# Design review: a minibinder against a Demequina DUF559 protein

A phenylalanine stands out from a helix of the target, a DUF559 domain-containing protein from an unclassified Demequina. With a neighbouring leucine, it forms a hydrophobic patch bordered by arginines and a glutamate.

Target sequence: MARAARDGVESFLELRGGSILRGPVLSQCVRQHRLCVGERTFRVDAFHVPSAVAIEFDGEAFHGSSEQRRRDRERDVILASAGVQTLRFGYAEVRDDARHCRELAEATVRARMGSTVGA

Starting binder, 86 residues: MKARELFEKILEKSPEGAKGKEFFELLKEFFRKLLEEMSDDDLDEVFDVFEKYIKVFINIKDEDDKKELKKLLKKLIELIKKFLSK

A model of the two together, with the target as the first chain:
Amino acid sequence: MARAARDGVESFLELRGGSILRGPVLSQCVRQHRLCVGERTFRVDAFHVPSAVAIEFDGEAFHGSSEQRRRDRERDVILASAGVQTLRFGYAEVRDDARHCRELAEATVRARMGSTVGA
Amino acid sequence: MKARELFEKILEKSPEGAKGKEFFELLKEFFRKLLEEMSDDDLDEVFDVFEKYIKVFINIKDEDDKKELKKLLKKLIELIKKFLSK
């Protein structure tokens, strides 16, 4: 039961996330991209290489533990220390307003591409 | 394999029991093919029904839940057939 529930939620997020990653900006993302920081290796759902933006579609709010949420926060901080900005979209946000998730991700990429010139 | 043929194979499977993971893997492959062909509005409709199906499946307890799964599956099939007829 718990395994089937996790598989179903993960399937929804993977597929709905794919629909979010359409368009001229986010279609450039590499899916299931591996990032190494020191000896730590992380796999992110999508990674926009030029802006160093990682996108995570997070099912943990639906069925995750407080320990998993703590691990996610640690991972986001570690990736940030290496210059990677993580956008974490929860199950409810993806379910209820996938287009807004896309808009926020596109805006973040654009902001980082512009700040590379000005920073 | 065409999206219609893959969809028909999925309909032969059950999301219940030991085969549930195979069902969702086939469903994922099917939807990946649809992403190239469907508008955002059509995807919204299909994903809304798919999400409701998953919610009922996860919390399945009795015959009323089984009836709801059949209803949602039928609706999902109708939406997909509508899209594939375009």

The binder meets this site mainly through its second and third helices. All structures and binding outcomes here are predictions, with no laboratory affinity measurements behind them. Each round mutates the parent, meaning the best design so far, and is compared with it. Mutations are always in the binder.

1. The round combines p.Phe31Ser and p.Leu35Gln in helix 2. Phe31 rests on target Leu15, while Leu35 lies against target Gly18 and Ser19 and has a backbone hydrogen bond to Arg22. The pair is predicted to weaken binding and is dropped. The variant cannot be placed reliably, but polar side chains plausibly cover this surface less well than hydrophobic ones.

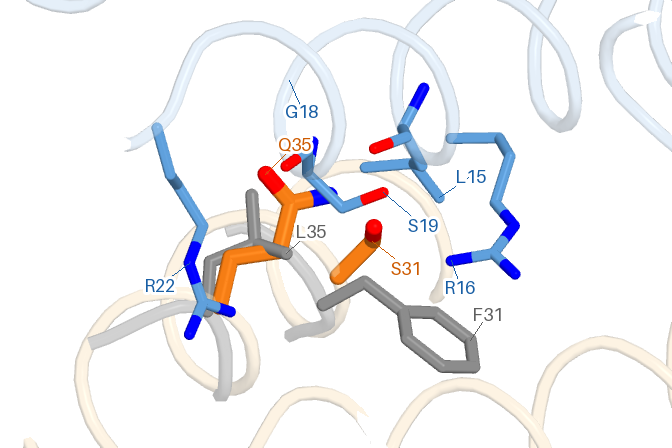
Mutations p.Phe31Ser and p.Leu35Gln are overlaid on the parent's pose near target Leu15, Ser19 and Arg22, with old side chains gray, new ones orange and target residues blue. Dashes in these pictures mark polar contacts in a single prediction; only those that persist from model to model count as bonds in the text.

2. Here p.Leu35Ile alters the same leucine, and p.Ile58Ala shortens a helix 3 residue touching target Ala5 and Phe62. This variant is predicted to bind better and becomes the parent. Ile35 keeps the backbone bond and meets target Leu15, Ser19 and Arg22, while Ala58 retains only Ala5. The branched isoleucine may fit the patch better, though either mutation could be responsible.

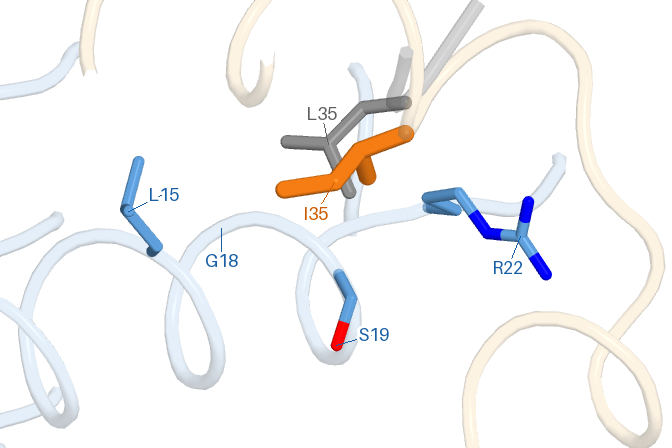
Mutation p.Leu35Ile is shown with target Leu15, Gly18, Ser19 and Arg22.

3. Mutation p.Ile35Phe enlarges the residue against target Leu15, Ser19 and Arg22, and p.Asp44Glu lengthens a helix 3 acid paired with target Arg16 and Arg99. Together they are expected to hurt badly, so the parent stays. No dependable pose emerges. The ring may crowd the target, or the longer acid may misalign its salt bridges.

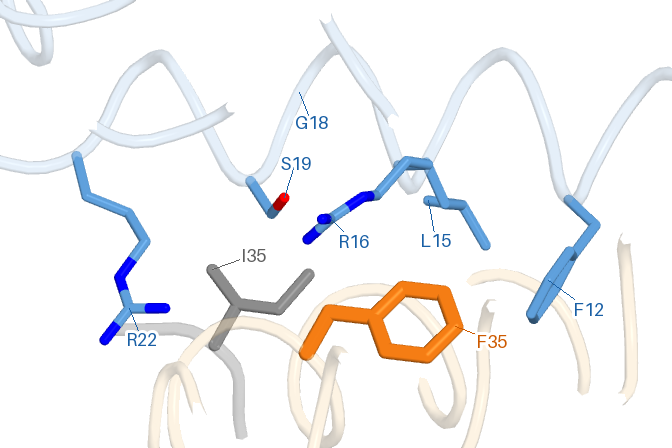
Target Leu15, Arg16, Ser19 and Arg22 appear around p.Ile35Phe.

4. In helix 2, p.Lys28Ala replaces a lysine salt-bridged to target Glu14; in helix 3, p.Leu43Val trims a leucine that grazes target Arg16, Ser19 and Arg22. The result is predicted to bind far worse and is set aside. Its placement is uncertain, leaving lost charge pairing and looser packing as possible causes.

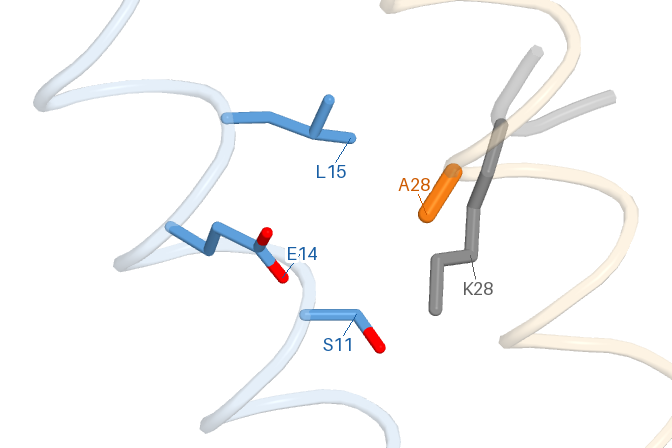
Mutation p.Lys28Ala is drawn beside target Ser11, Glu14 and Leu15.

5. This round pairs p.Glu36Val in helix 2 with p.Ile54Pro in helix 3. Glu36 only brushes target Arg22, whereas Ile54 sits against target Gly8 and Phe12. The combination is predicted to be harmful and is not kept. There is no trustworthy pose, but proline is the likelier culprit because it interrupts helical hydrogen bonding.

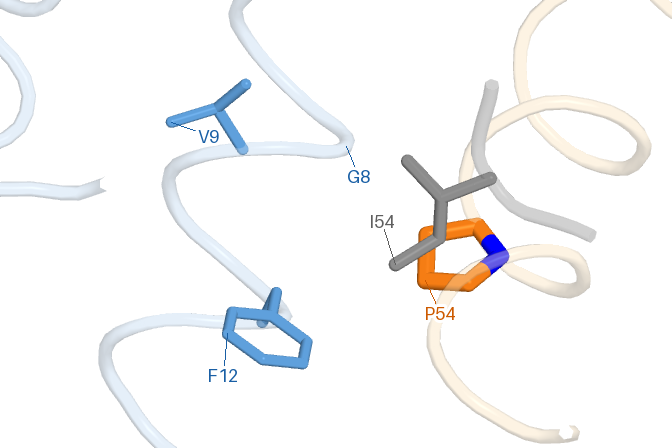
The view shows p.Ile54Pro with target Gly8, Val9 and Phe12.

6. On its own, p.Leu34Ala shrinks a helix 2 residue with no lasting target contact. It is predicted to strengthen binding and is carried forward. Ala34 makes no steady contact either, so the interface contacts do not explain the gain.

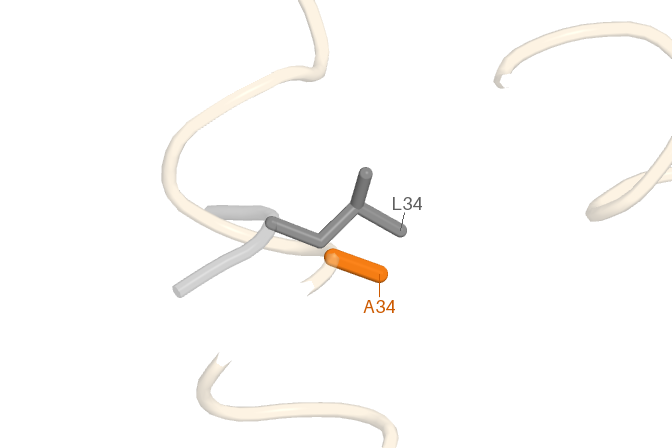
Mutation p.Leu34Ala is shown, with no target residue near enough to draw.

7. Mutation p.Ile35Leu restores the original residue where isoleucine meets target Leu15, Ser19 and Arg22, while p.Asp40Tyr replaces a helix 3 acid bridging target Arg22 and Arg102. The pair is predicted to weaken binding greatly and is discarded. Its contacts cannot be assigned. Since leucine is accommodated in the starting design, the lost charge is the stronger suspect.

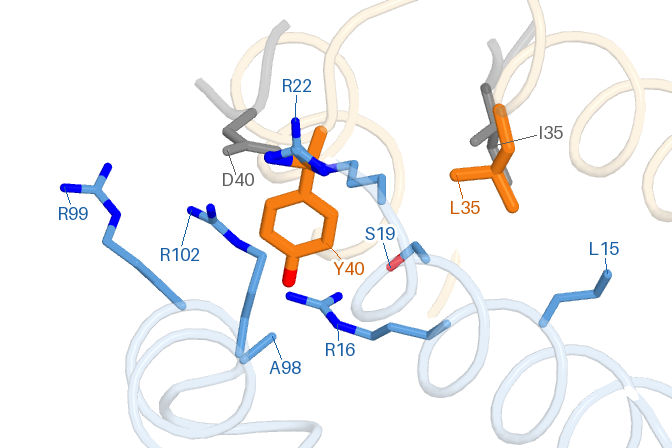
Mutations p.Ile35Leu and p.Asp40Tyr appear with target Leu15, Arg22, Arg99 and Arg102.

8. In helix 1, p.Pro15Glu changes a residue without steady target contact, and p.Ile54Val shortens the side chain over target Gly8 and Phe12. These are expected to help, and both enter the parent. Binder Glu15 stays unengaged, Val54 keeps only target Gly8, and binder Phe24 gains contact with target Ser11. A more regular first helix or an easier fit near the glycine could account for it.

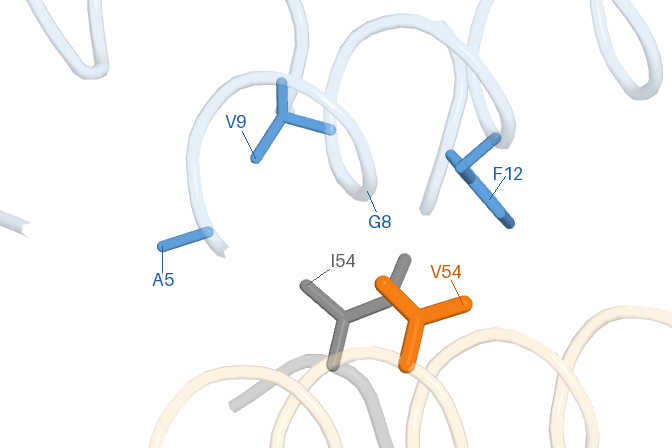
Target Ala5, Gly8, Val9 and Phe12 are drawn near p.Ile54Val.

9. Both p.Asp41Met and p.Phe47Ala fall in helix 3, where Asp41 pairs with target Arg99 and Phe47 covers target Phe12, Leu15 and Arg16. Predicted to bind much worse, the variant is dropped. It has no reliable pose. Removing the ring probably hollows out the centre of the interface, although the missing acid may also matter.

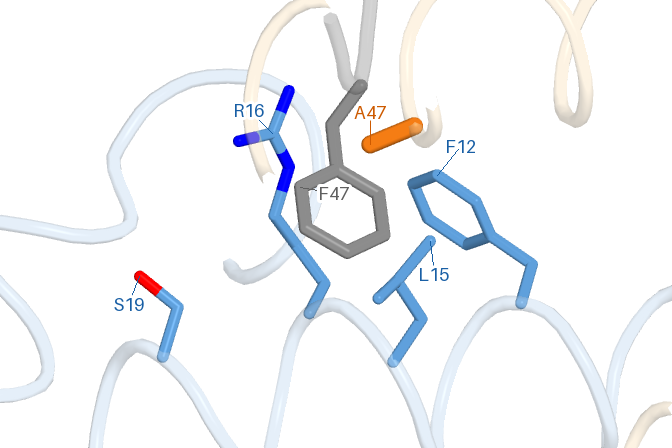
Mutation p.Phe47Ala is shown facing target Phe12, Leu15 and Arg16.

10. Mutation p.Phe50Tyr adds a hydroxyl to a helix 3 ring lying on target Phe12 and Leu15. It is predicted to be harmless but no real improvement, so the parent stands. Tyr50 keeps that packing and hydrogen-bonds to target Ser11, while binder Lys28 loses its bond to the same serine. The exchange may simply cancel out.

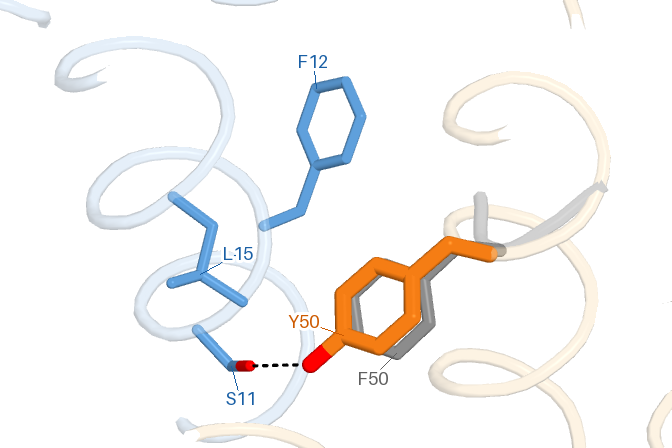
The view shows p.Phe50Tyr with target Ser11, Phe12 and Leu15.

11. Now p.Phe50Tyr, over target Phe12 and Leu15, comes with p.Phe24Trp, at a helix 2 residue touching target Ser11. Predicted binding is about the same, and neither is kept. Trp24 contacts target Gly8 instead, and Tyr50 again takes over the Ser11 bond from binder Lys28. The larger ring seems to be accommodated without adding anything.

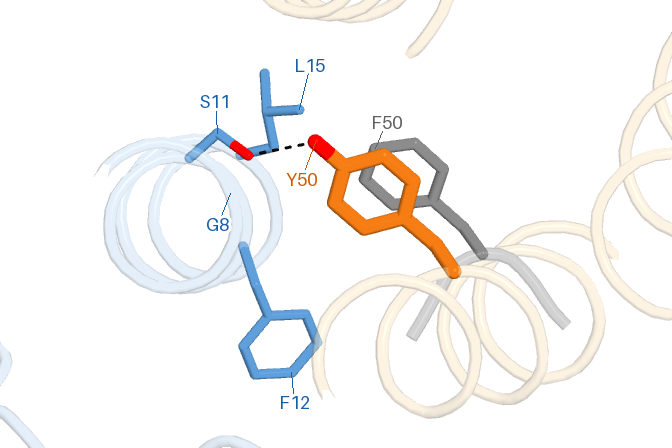
Mutation p.Phe50Tyr appears with target Gly8, Ser11, Phe12 and Leu15.

12. In the loop between helices 2 and 3, p.Met38Phe changes a residue with a backbone hydrogen bond to target Arg22. It is expected to make little difference and is not adopted. The bond persists, and binder Ile35 picks up target Gly18. A main-chain interaction plausibly depends little on the side chain.

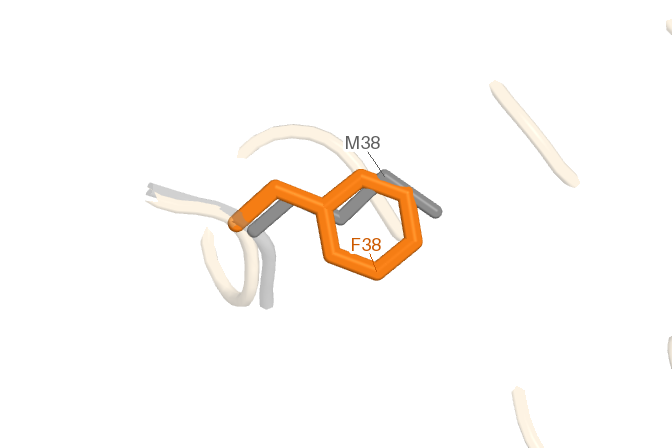
Mutation p.Met38Phe is drawn with no target residue in range.

13. Mutation p.Asp44Leu replaces the partner of target Arg16 and Arg99. Further along helix 3, p.Glu51Arg changes a residue that leans on target Phe12 and Arg95 and hydrogen-bonds to Tyr91. They are predicted to be very harmful, and the parent is unchanged. No convincing pose results. Losing both acids and adding a positive charge probably sits poorly with this arginine-rich surface.

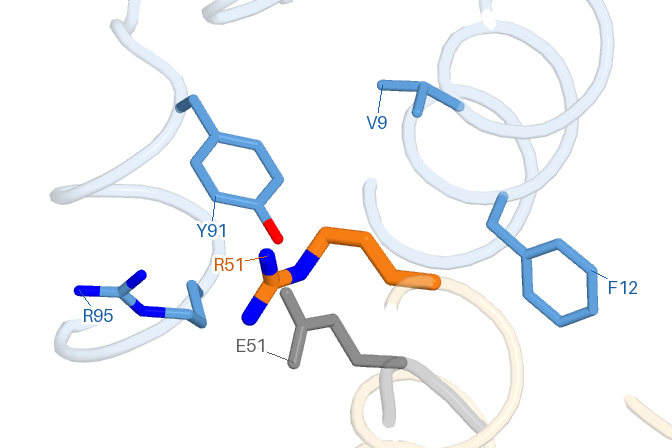
Target Phe12, Tyr91 and Arg95 are shown around p.Glu51Arg.

14. The round joins p.Asp40Gln with p.Phe50Ile. Asp40 bridges target Arg22 and Arg102 and touches Arg99, and Phe50 covers target Phe12 and Leu15. The variant is predicted to bind far worse and is left behind. Its geometry is unresolved, but glutamine cannot form salt bridges, and isoleucine may not reach as far as the ring.

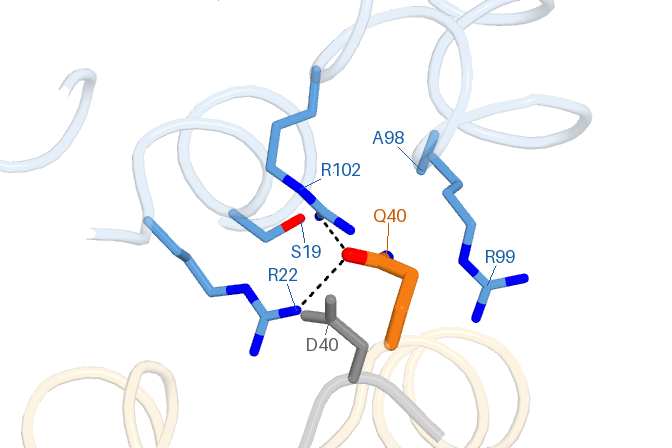
Mutation p.Asp40Gln is drawn with target Arg22, Arg99 and Arg102.

15. Alone, p.Phe50Val replaces the ring on target Phe12 and Leu15. It is predicted to weaken binding sharply, so Phe50 stays. Although the new contacts are unknown, the contrast with tyrosine suggests that this position needs a large, probably aromatic side chain to span the patch.

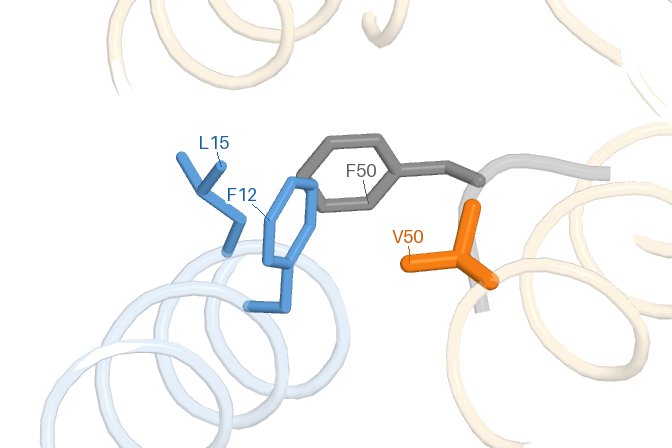
The view shows p.Phe50Val beside target Phe12 and Leu15.

16. Mutation p.Arg32Gln changes a helix 2 residue salt-bridged to target Glu14. It is expected to hurt severely and is not retained. Gln32 only skims Glu14, and new salt bridges from binder Lys28 to target Glu14 and from binder Glu51 to target Arg95 do not compensate. Arginine's charge and reach appear to matter at this particular position.

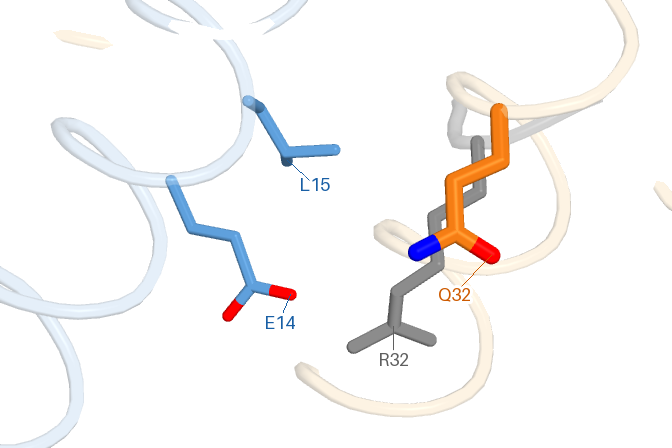
Target Glu14 and Leu15 are drawn next to p.Arg32Gln.

17. Mutation p.Lys19Leu alters a loop residue with no persistent target contact, and p.Phe31Met replaces a ring resting on target Leu15. The pair is predicted to be helpful, and both are kept. Met31 still meets Leu15, as binder Arg32 now does, while Leu19 remains unengaged and binder Ala58 loses target Ala5. Flexible methionine may let helix 2 settle more closely, but the loop mutation could also contribute.

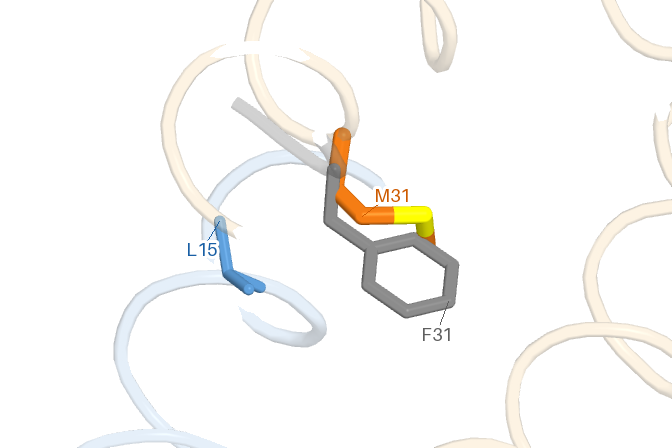
Mutation p.Phe31Met is shown against target Leu15.

The best design overall comes from round 17: MKARELFEKILEKSEEGALGKEFFELLKEFMRKAIEEMSDDDLDEVFDVFEKYVKVFANIKDEDDKKELKKLLKKLIELIKKFLSK

It carries p.Pro15Glu, p.Lys19Leu, p.Phe31Met, p.Leu34Ala, p.Leu35Ile, p.Ile54Val and p.Ile58Ala. It is predicted to bind far better than the starting design, and its interface is modelled with confidence.

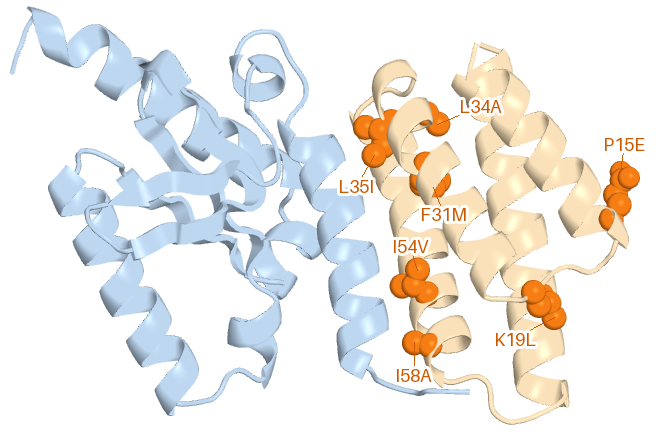
The whole final complex shows the target in pale blue and the binder in pale orange, with side chains that differ from the start as orange spheres.

The predictions favor a binder that covers target Phe12 and Leu15 with hydrophobic side chains. That means aromatic rings at binder positions 47 and 50, with phenylalanine or tyrosine at 50, flanked by Met31 and Ile35. Valine at 54 suits the surface near target Gly8, and alanine is preferred to leucine at 34, for no reason evident in the contacts. Positions 24 and 38 accept larger side chains without benefit.

Around that core, they favor complementary charges: binder Arg32 against target Glu14, and binder Asp40, Asp41 and Asp44 against the cluster of target Arg16, Arg22, Arg99 and Arg102. Binder Glu51 extends this acidic face toward target Tyr91 and Arg95. The evidence is cleanest for Arg32 and Phe50, each tested alone, while the case for the acids and Phe47 rests on modelled contacts and paired mutations.

The clearest things to avoid are a small branched residue at 50 and glutamine at 32. With less certainty about individual causes, the predictions also disfavor removing or reversing the helix 3 acids facing the target, lengthening Asp44, trimming Lys28, Leu43 or Phe47, placing polar residues at 31 and 35 or a bulky ring at 35, and putting proline into helix 3.